# Single mutations in a minibinder against a DUF4399 domain-containing protein

The site on this target, a DUF4399 domain-containing protein from a Gemmatimonadota bacterium, posed a problem of mixed chemistry. Its loops set hydrophobic side chains among acidic ones and exposed backbone, so a helical binder had to cover nonpolar surface without leaving polar groups buried and unpaired.

Target sequence: MISSLGSSLRPLGLGLLSFILISCTDASEPEPTEAGASISFVHPEDGATLEGNSVVLRLEASGIEIVPEGTMEGGTGHHHFVVDADLPPAGAPIPTVEGTYIHLGQAQTEYELTGLASGEHVVIAVVGDGIHIPVDPWVVDTVRFVVP

Starting minibinder, 93 residues: SNQTAGMSPRERRRLQRRYFRQFERFIRRLFRDFQRGRVTEEHDREYQRLARRFEDLVALQGSFAIVVDLIMGGKLTERNFELMMRQLRRLKG

Here is the predicted structure of the unmutated complex.
């Protein structure tokens, strides 16, 4: 009975609350966020032409531990994608807007982006802290691709 | 509708402080009640009422929506809630 109540709190600007609690948390030593933190797209290849209108975005991280949202420890964060849009100002939370500002709040390292228009696309990956503020210094990467 | 349309900067800052206090009180209550299994439709009504009160304070709304999502998702320990509230006070300025 209570689970429907959590989804009935209406977001102020967007979307439904979703409780998909599939978590595989490995015991790993937290990495520092100071020097050496980076992420990179391992898929798609930069400049790729896709075979259709969807793509799996896959990231690799170094020097920072990818953890669920709500974790506020230093040296940790979770992935966000910014699709065909600008990054927010420094120190501001990254928005959540379906299709444009996506966050991977369960420490996922990949996401399938679907329903893309034909043409060029730019996706920025950025690591946010537990309340979605980009970690400082910024940990980002950009990928470009074409939908036929 | 624009609550802040025609307001001086001083009046707008006063409005922002008033609504930040109201959301902070709500957020603390929501966290406590969530931990106790006591979240009800009254919490949703209060959340929506507050959202209507400062619908033109977009940046502040975004921050509180994030906090509500984290609480309702069971994502915050008490320690991390305290750290988050400290961060939110910095965003207020």
């Amino acid at each position: 009975m209570i689970s429907s109540l959590g989804s009935s709190l209406r977001p102020l600007g967007l979307g439904l609350l979703s409780f998909i609690l599939i978590s595989c948390t490995d015991a790993s030593e937290p990495e520092p966020t100071e020097a050496g933190a980076s992420i990179s797209f391992v898929h798609p290849e930069d400049g790729a032409t896709l075979e259709g209108n969807s793509v799996v975005l896959r990231l690799e991280a170094s020097g920072i531990e990818i953890v669920p949202e709500g974790t506020m420890e230093g040296g940790t964060g979770h992935h966000h994608f910014v699709v065909d849009a600008d990054l927010p100002p420094a120190g501001a939370p990254i928005p959540t807007v379906e299709g444009t500002y996506i966050h991977l709040g369960q420490a996922q390292t990949e996401y399938e982006l679907t329903g893309l228009a034909s043409g060029e696309h730019v996706v920025i990956a950025v690591v946010g802290d537990g309340i979605h503020i980009p970690v400082d210094p910024w940990v980002v990467d950009t990928v470009r691709f074409v939908v036929p | 509708s624009n609550q802040t349309a025609g307001m001086s900067p001083r009046e707008r800052r006063r409005l922002q402080r008033r609504y930040f206090r109201q959301f902070e009180r709500f957020i603390r209550r929501l966290f406590r009640d969530f931990q106790r299994g006591r979240v009800t439709e009254e919490h949703d009504r209060e959340y929506q009422r507050l959202a209507r009160r400062f619908e033109d304070l977009v940046a502040l709304q975004g921050s509180f929506a994030i906090v509500v999502d984290l609480i309702m998702g069971g994502k915050l320990t008490e320690r991390n809630f305290e750290l988050m509230m400290r961060q939110l006070r910095r965003l207020k300025g």

Every structure and effect reported here came from a computational prediction, and none was measured. Each step made one mutation in the incumbent, the best design up to that point, and was compared with it.

## 1. I66Y

I66Y, in helix 3, gave a poorer predicted binder. The binder's Ile66 had rested against target Ile131 and His132, whereas the tyrosine variant could not be placed with confidence. The larger ring may have been hard to accommodate, although no reliable structure was available to support that reading. Isoleucine was kept.

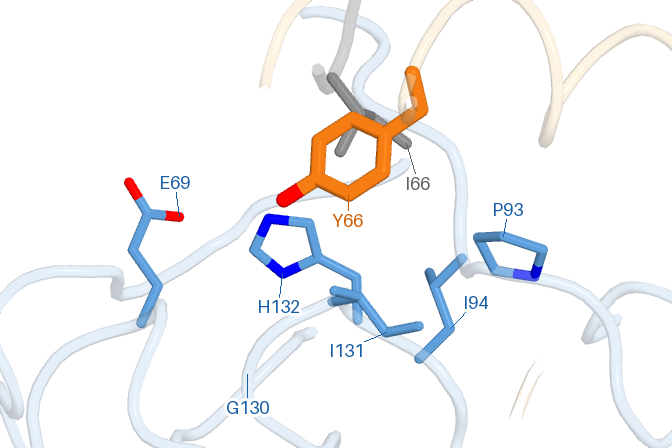
I66Y near target Ile131 and His132, with the old side chain in gray, the new one in orange and target residues in blue. In every panel, a dashed line is a polar contact in that particular model; the description keeps to bonds found in a majority of the models.

## 2. Q48W

Q48W, in helix 2, left predicted binding essentially unchanged. Glutamine had lain against target Arg10 and hydrogen-bonded to its backbone. Tryptophan met target Leu14 instead, in a shifted pose. A polar contact was apparently traded for a hydrophobic one of similar worth, and the starting design remained the incumbent.

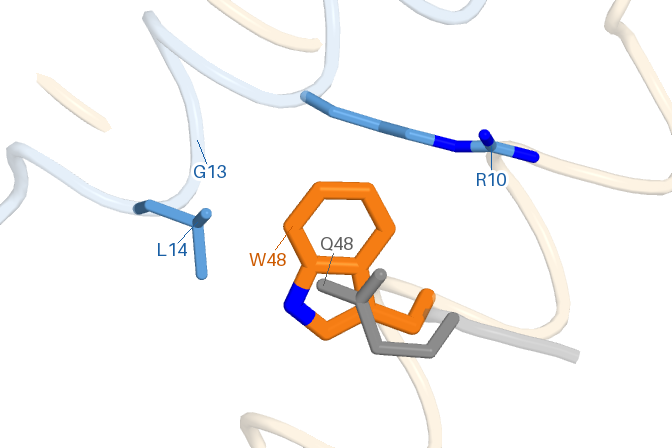
Q48W with target Arg10, Gly13 and Leu14.

## 3. Q87K

With Q87K, in helix 4, computed binding went up sharply. Glutamine had contacted target Ile131 and Ile133; lysine kept Ile133 and reached target Asp129, forming a salt bridge. Lysine probably suited this spot because its methylene chain can cover nonpolar surface while its amine pairs with a carboxylate. Binder Asn80 and Met84 also gained contacts with target Thr71 and Met72, respectively, while binder Leu91 eased away from target Ile133. This variant became the incumbent.

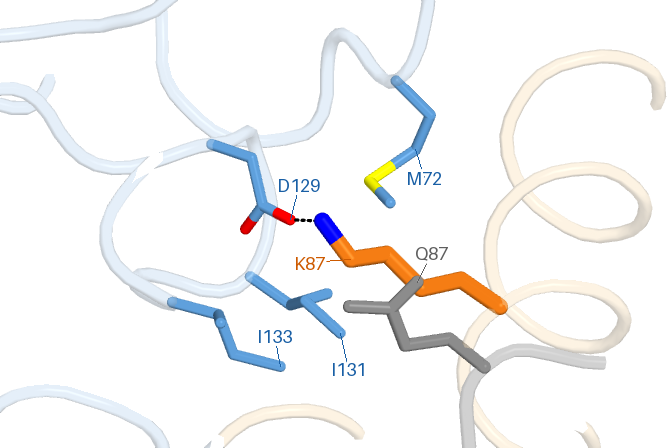
Q87K among target Met72, Asp129, Ile131 and Ile133.

## 4. K75Q

K75Q, in the loop between helices 3 and 4, ranked worse and was dropped. The lysine's salt bridge to target Glu69 gave way to a hydrogen bond with target Gln106, which seemed an inadequate substitute. Binder Leu70 also moved from target Ile131 to Gly70, and binder Lys87 lost its close packing against target Asp129.

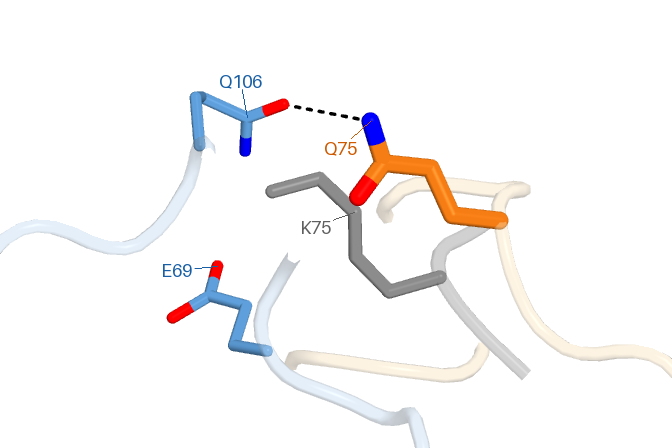
K75Q with target Glu69 and Gln106.

## 5. N80D

N80D, in helix 4, greatly reduced predicted binding and was not retained. Both side chains touched target Thr71 and Met72 and hydrogen-bonded to the Met72 backbone, so the local contacts did not explain the loss. The pose shifted, and binder Lys87 sat less snugly on target Asp129. One possible cost was placing a negative charge beside an already acidic target loop.

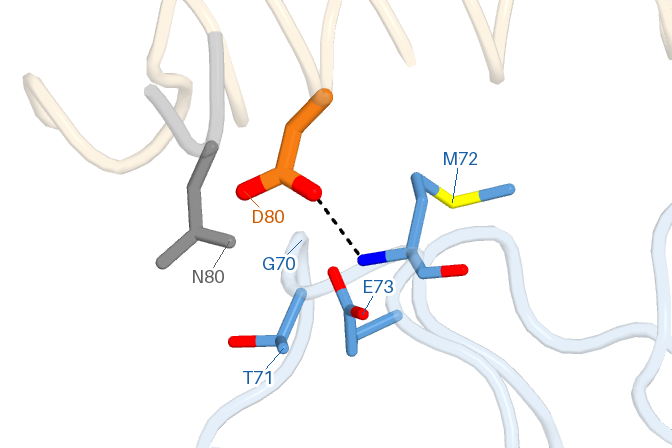
N80D beside the target stretch from Gly70 to Glu73.

## 6. R79K

After R79K, in helix 4, predicted binding was much weaker. Arginine and lysine each only grazed target Glu73, and the positive charge was conserved, yet the pose moved. Arginine's longer reach and broader hydrogen-bonding group may have mattered, but such faint contacts could not account for so large an effect. Arginine stayed.

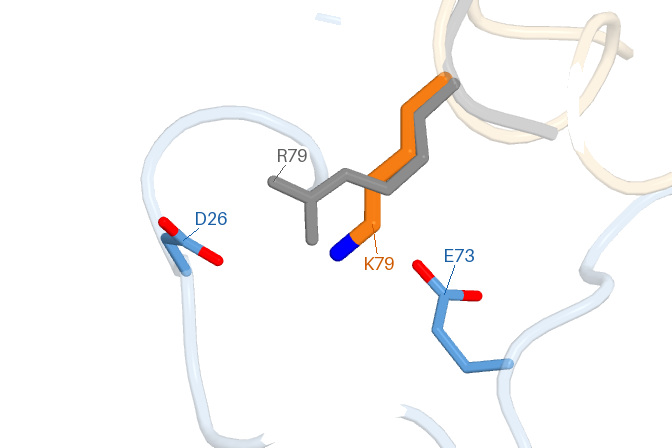
R79K with target Asp26 and Glu73, the old binder overlaid on the new pose.

## 7. L83F

L83F, also in helix 4, ranked far worse. Leucine had sat against target Met72 and Glu73, while phenylalanine contacted target Met72 and Pro30 in a shifted pose. Binder Ile66, Leu70 and Leu76 lost their respective contacts with target Ile131, Glu69 and Gly70, and new ones around target Pro93 did not compensate. The bulkier ring plausibly pushed the binder out of register, and the mutation was discarded.

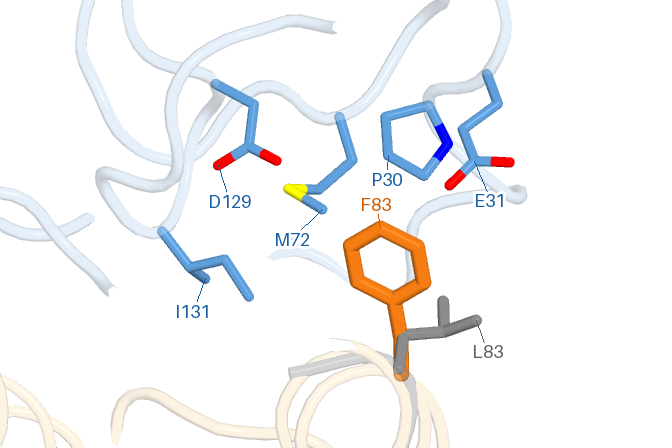
L83F with target Pro30, Met72 and Ile131, the old binder superposed on the new pose.

## 8. K75N

Computed binding went down with the loop mutation K75N. Asparagine found no stable partner, the salt bridge to target Glu69 disappeared, and the pose shifted. As with glutamine, binder Leu70 slipped from target Ile131 to Gly70. The repeated pattern suggested that the lysine helped to hold the neighboring packing in place, and it was retained.

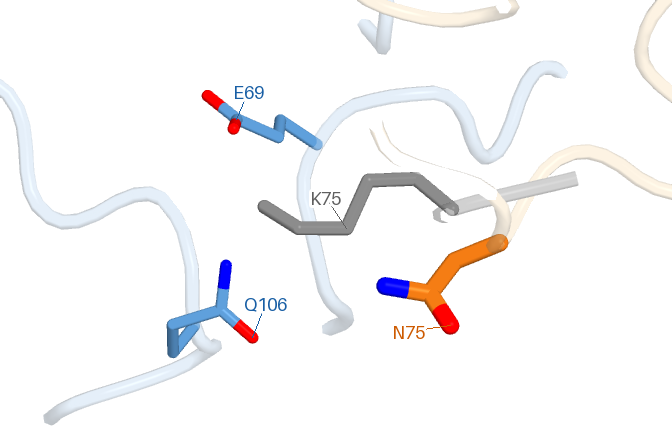
K75N shown with target Glu69 and Gln106.

## 9. L70I

L70I, in helix 3, produced a much poorer predicted binder. Leucine had spanned target Glu69 and Ile131, but isoleucine reached only Ile131. The binder also shifted, bringing its own Asp69 close to target Glu69. Branching nearer the backbone probably spoiled the fit between the two target loops, with repulsion between the acids as a possible further cost. The incumbent stood.

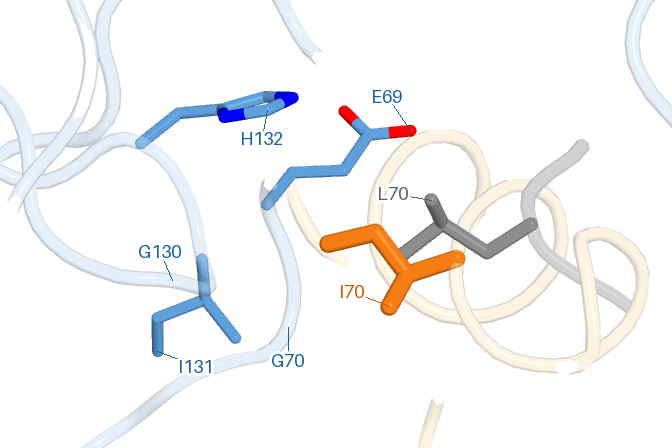
L70I with target Glu69, Gly70, Ile131 and His132.

## 10. L91S

L91S, near the end of helix 4, weakened predicted binding severely and was rejected. In the incumbent, leucine made only glancing contact with target Gly91 and Ile133. Serine made none that persisted, and the pose moved. The loss exceeded what those contacts suggested; leucine may have sheltered the edge of the interface or stabilized the helix, which serine generally does less well.

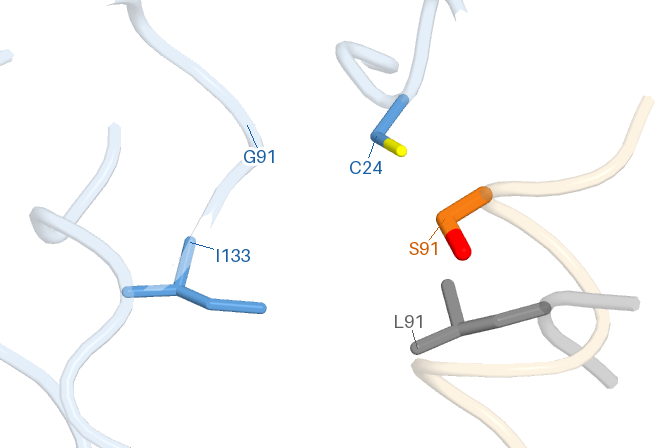
L91S with target Cys24, Gly91 and Ile133.

## 11. Q61Y

The helix 3 mutation Q61Y ranked worse. Glutamine had no lasting target contact, whereas tyrosine lay against target Leu12 and Leu14. The pose shifted, however, and binder Leu70 exchanged target Ile131 for Gly70. Added packing at the periphery thus appeared to come at the expense of a more useful central contact, and the mutation was set aside.

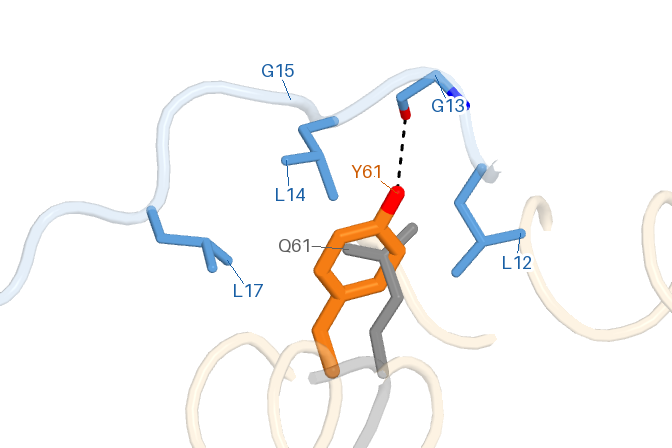
Q61Y with target Leu12, Leu14 and Leu17.

## 12. V58P

With V58P, in helix 3, computed binding stayed about level. Valine had not engaged the target consistently, and proline merely brushed target Ser18. In the shifted pose, binder Met72 picked up target Leu5. Proline often disrupts helices, but no net penalty appeared here, perhaps because the position lay outside the main interface. It was not carried forward.

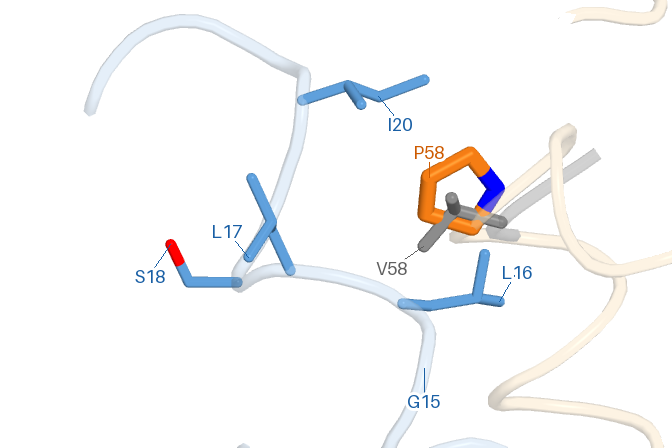
V58P with target Leu16, Leu17 and Ser18.

## 13. K92Y

K92Y, at the end of helix 4, improved predicted binding. Lysine had lacked a steady partner, and tyrosine made only light contact with target Pro93, so the benefit may have been indirect. As the pose adjusted, binder Leu91 settled onto target Gly91 and Ile133, and binder Leu70 added target Gly70 without giving up Ile131. Binder Lys87 packed less closely on target Asp129 but kept the salt bridge. The variant carrying Q87K and K92Y became the incumbent.

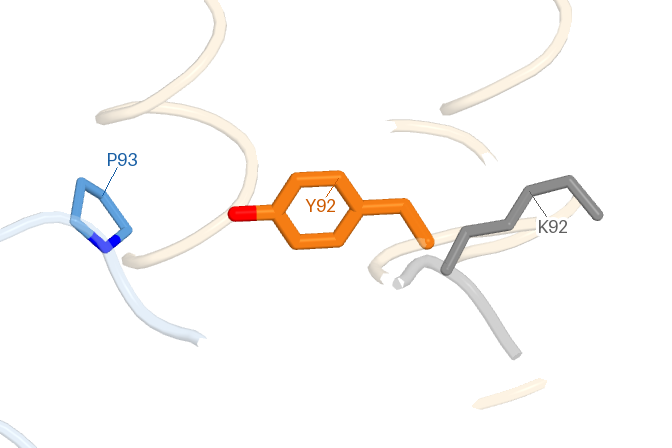
K92Y beside target Pro93.

## 14. K75R

K75R, in the binder's loop, reduced predicted binding. Lysine had both packed against target Glu69 and formed a salt bridge with it, while arginine held no steady contact despite its charge. The pose shifted, and binder Leu70 again lost target Ile131. Positive charge alone therefore seemed insufficient without suitable geometry, and lysine was kept.

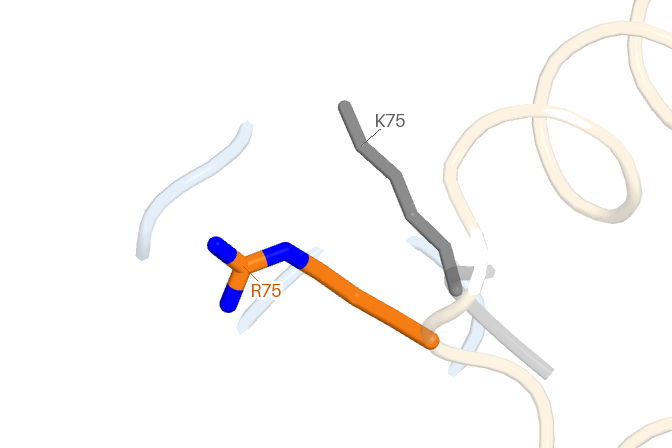
K75R with the old binder overlaid on the new pose and no target residue near enough to draw.

## 15. A59Q

A59Q, in helix 3, ranked about the same as the incumbent. Alanine had skimmed target Ala92 and Pro93, and the longer glutamine made fuller contact with Ala92. This extra contact at the rim apparently added little, and the mutation was not adopted.

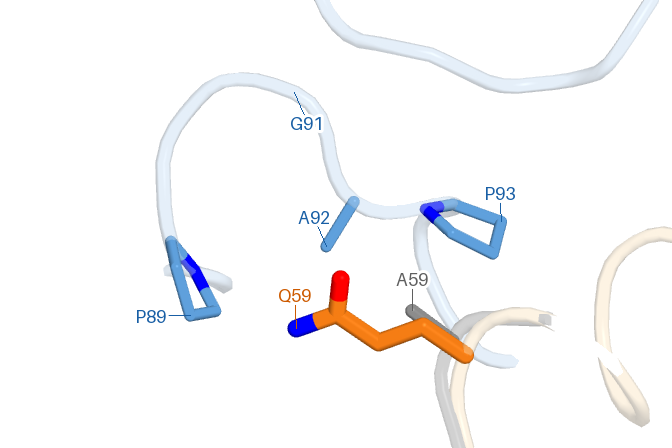
A59Q with target Pro89, Gly91, Ala92 and Pro93.

## 16. M84E

M84E, in helix 4, sent computed binding steeply down. Methionine had nestled against target Met72 and Ile131. With glutamate the binder took a different pose, in which the new residue contacted target Pro95 and hydrogen-bonded to the backbone of target Thr96. The cost of burying a carboxylate between hydrophobic side chains probably disfavored the earlier arrangement. The incumbent was retained.

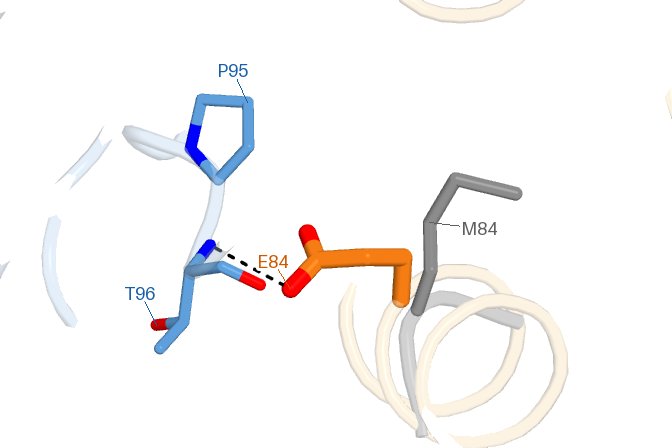
M84E with target Pro95 and Thr96, the old binder superposed on the new pose.

## The final design and what the predictions favored

The best design overall was that of step 13, which combined Q87K and K92Y. It ranked far better than the start, and its interface was predicted with confidence.

Final sequence: SNQTAGMSPRERRRLQRRYFRQFERFIRRLFRDFQRGRVTEEHDREYQRLARRFEDLVALQGSFAIVVDLIMGGKLTERNFELMMRKLRRLYG

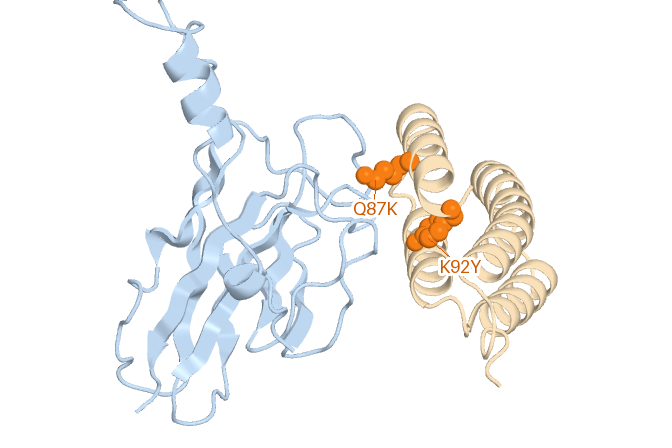
The whole final complex, with the target in pale blue, the binder in pale orange and side chains that differ from the start as orange spheres.

The predictions favored a binder that covered target Met72, Ile131 and Ile133 with nonaromatic hydrophobic side chains. Binder Ile66 and Leu70 supplied these from helix 3, and Leu83, Met84, Leu91 and the untested Leu88 from helix 4. Around that center, they favored lysine at binder position 87 for target Asp129, lysine at 75 for target Glu69, and arginine at 79, which formed a salt bridge with target Glu73 in the final model. Neutral asparagine was preferred at binder position 80, against the backbone of target Met72, and tyrosine helped at 92, beside target Pro93.

Mutations at the binder's peripheral positions 48, 58, 59 and 61 brought no predicted gain. The changes to avoid, according to the predictions, were aromatic rings at 61, 66 or 83, acids at 80 or 84, a small polar residue at 91, and neutral amides at 75. Even the conservative L70I, K75R and R79K were disfavored, suggesting that this site required the shape and reach of each side chain to match as closely as its charge or hydrophobicity.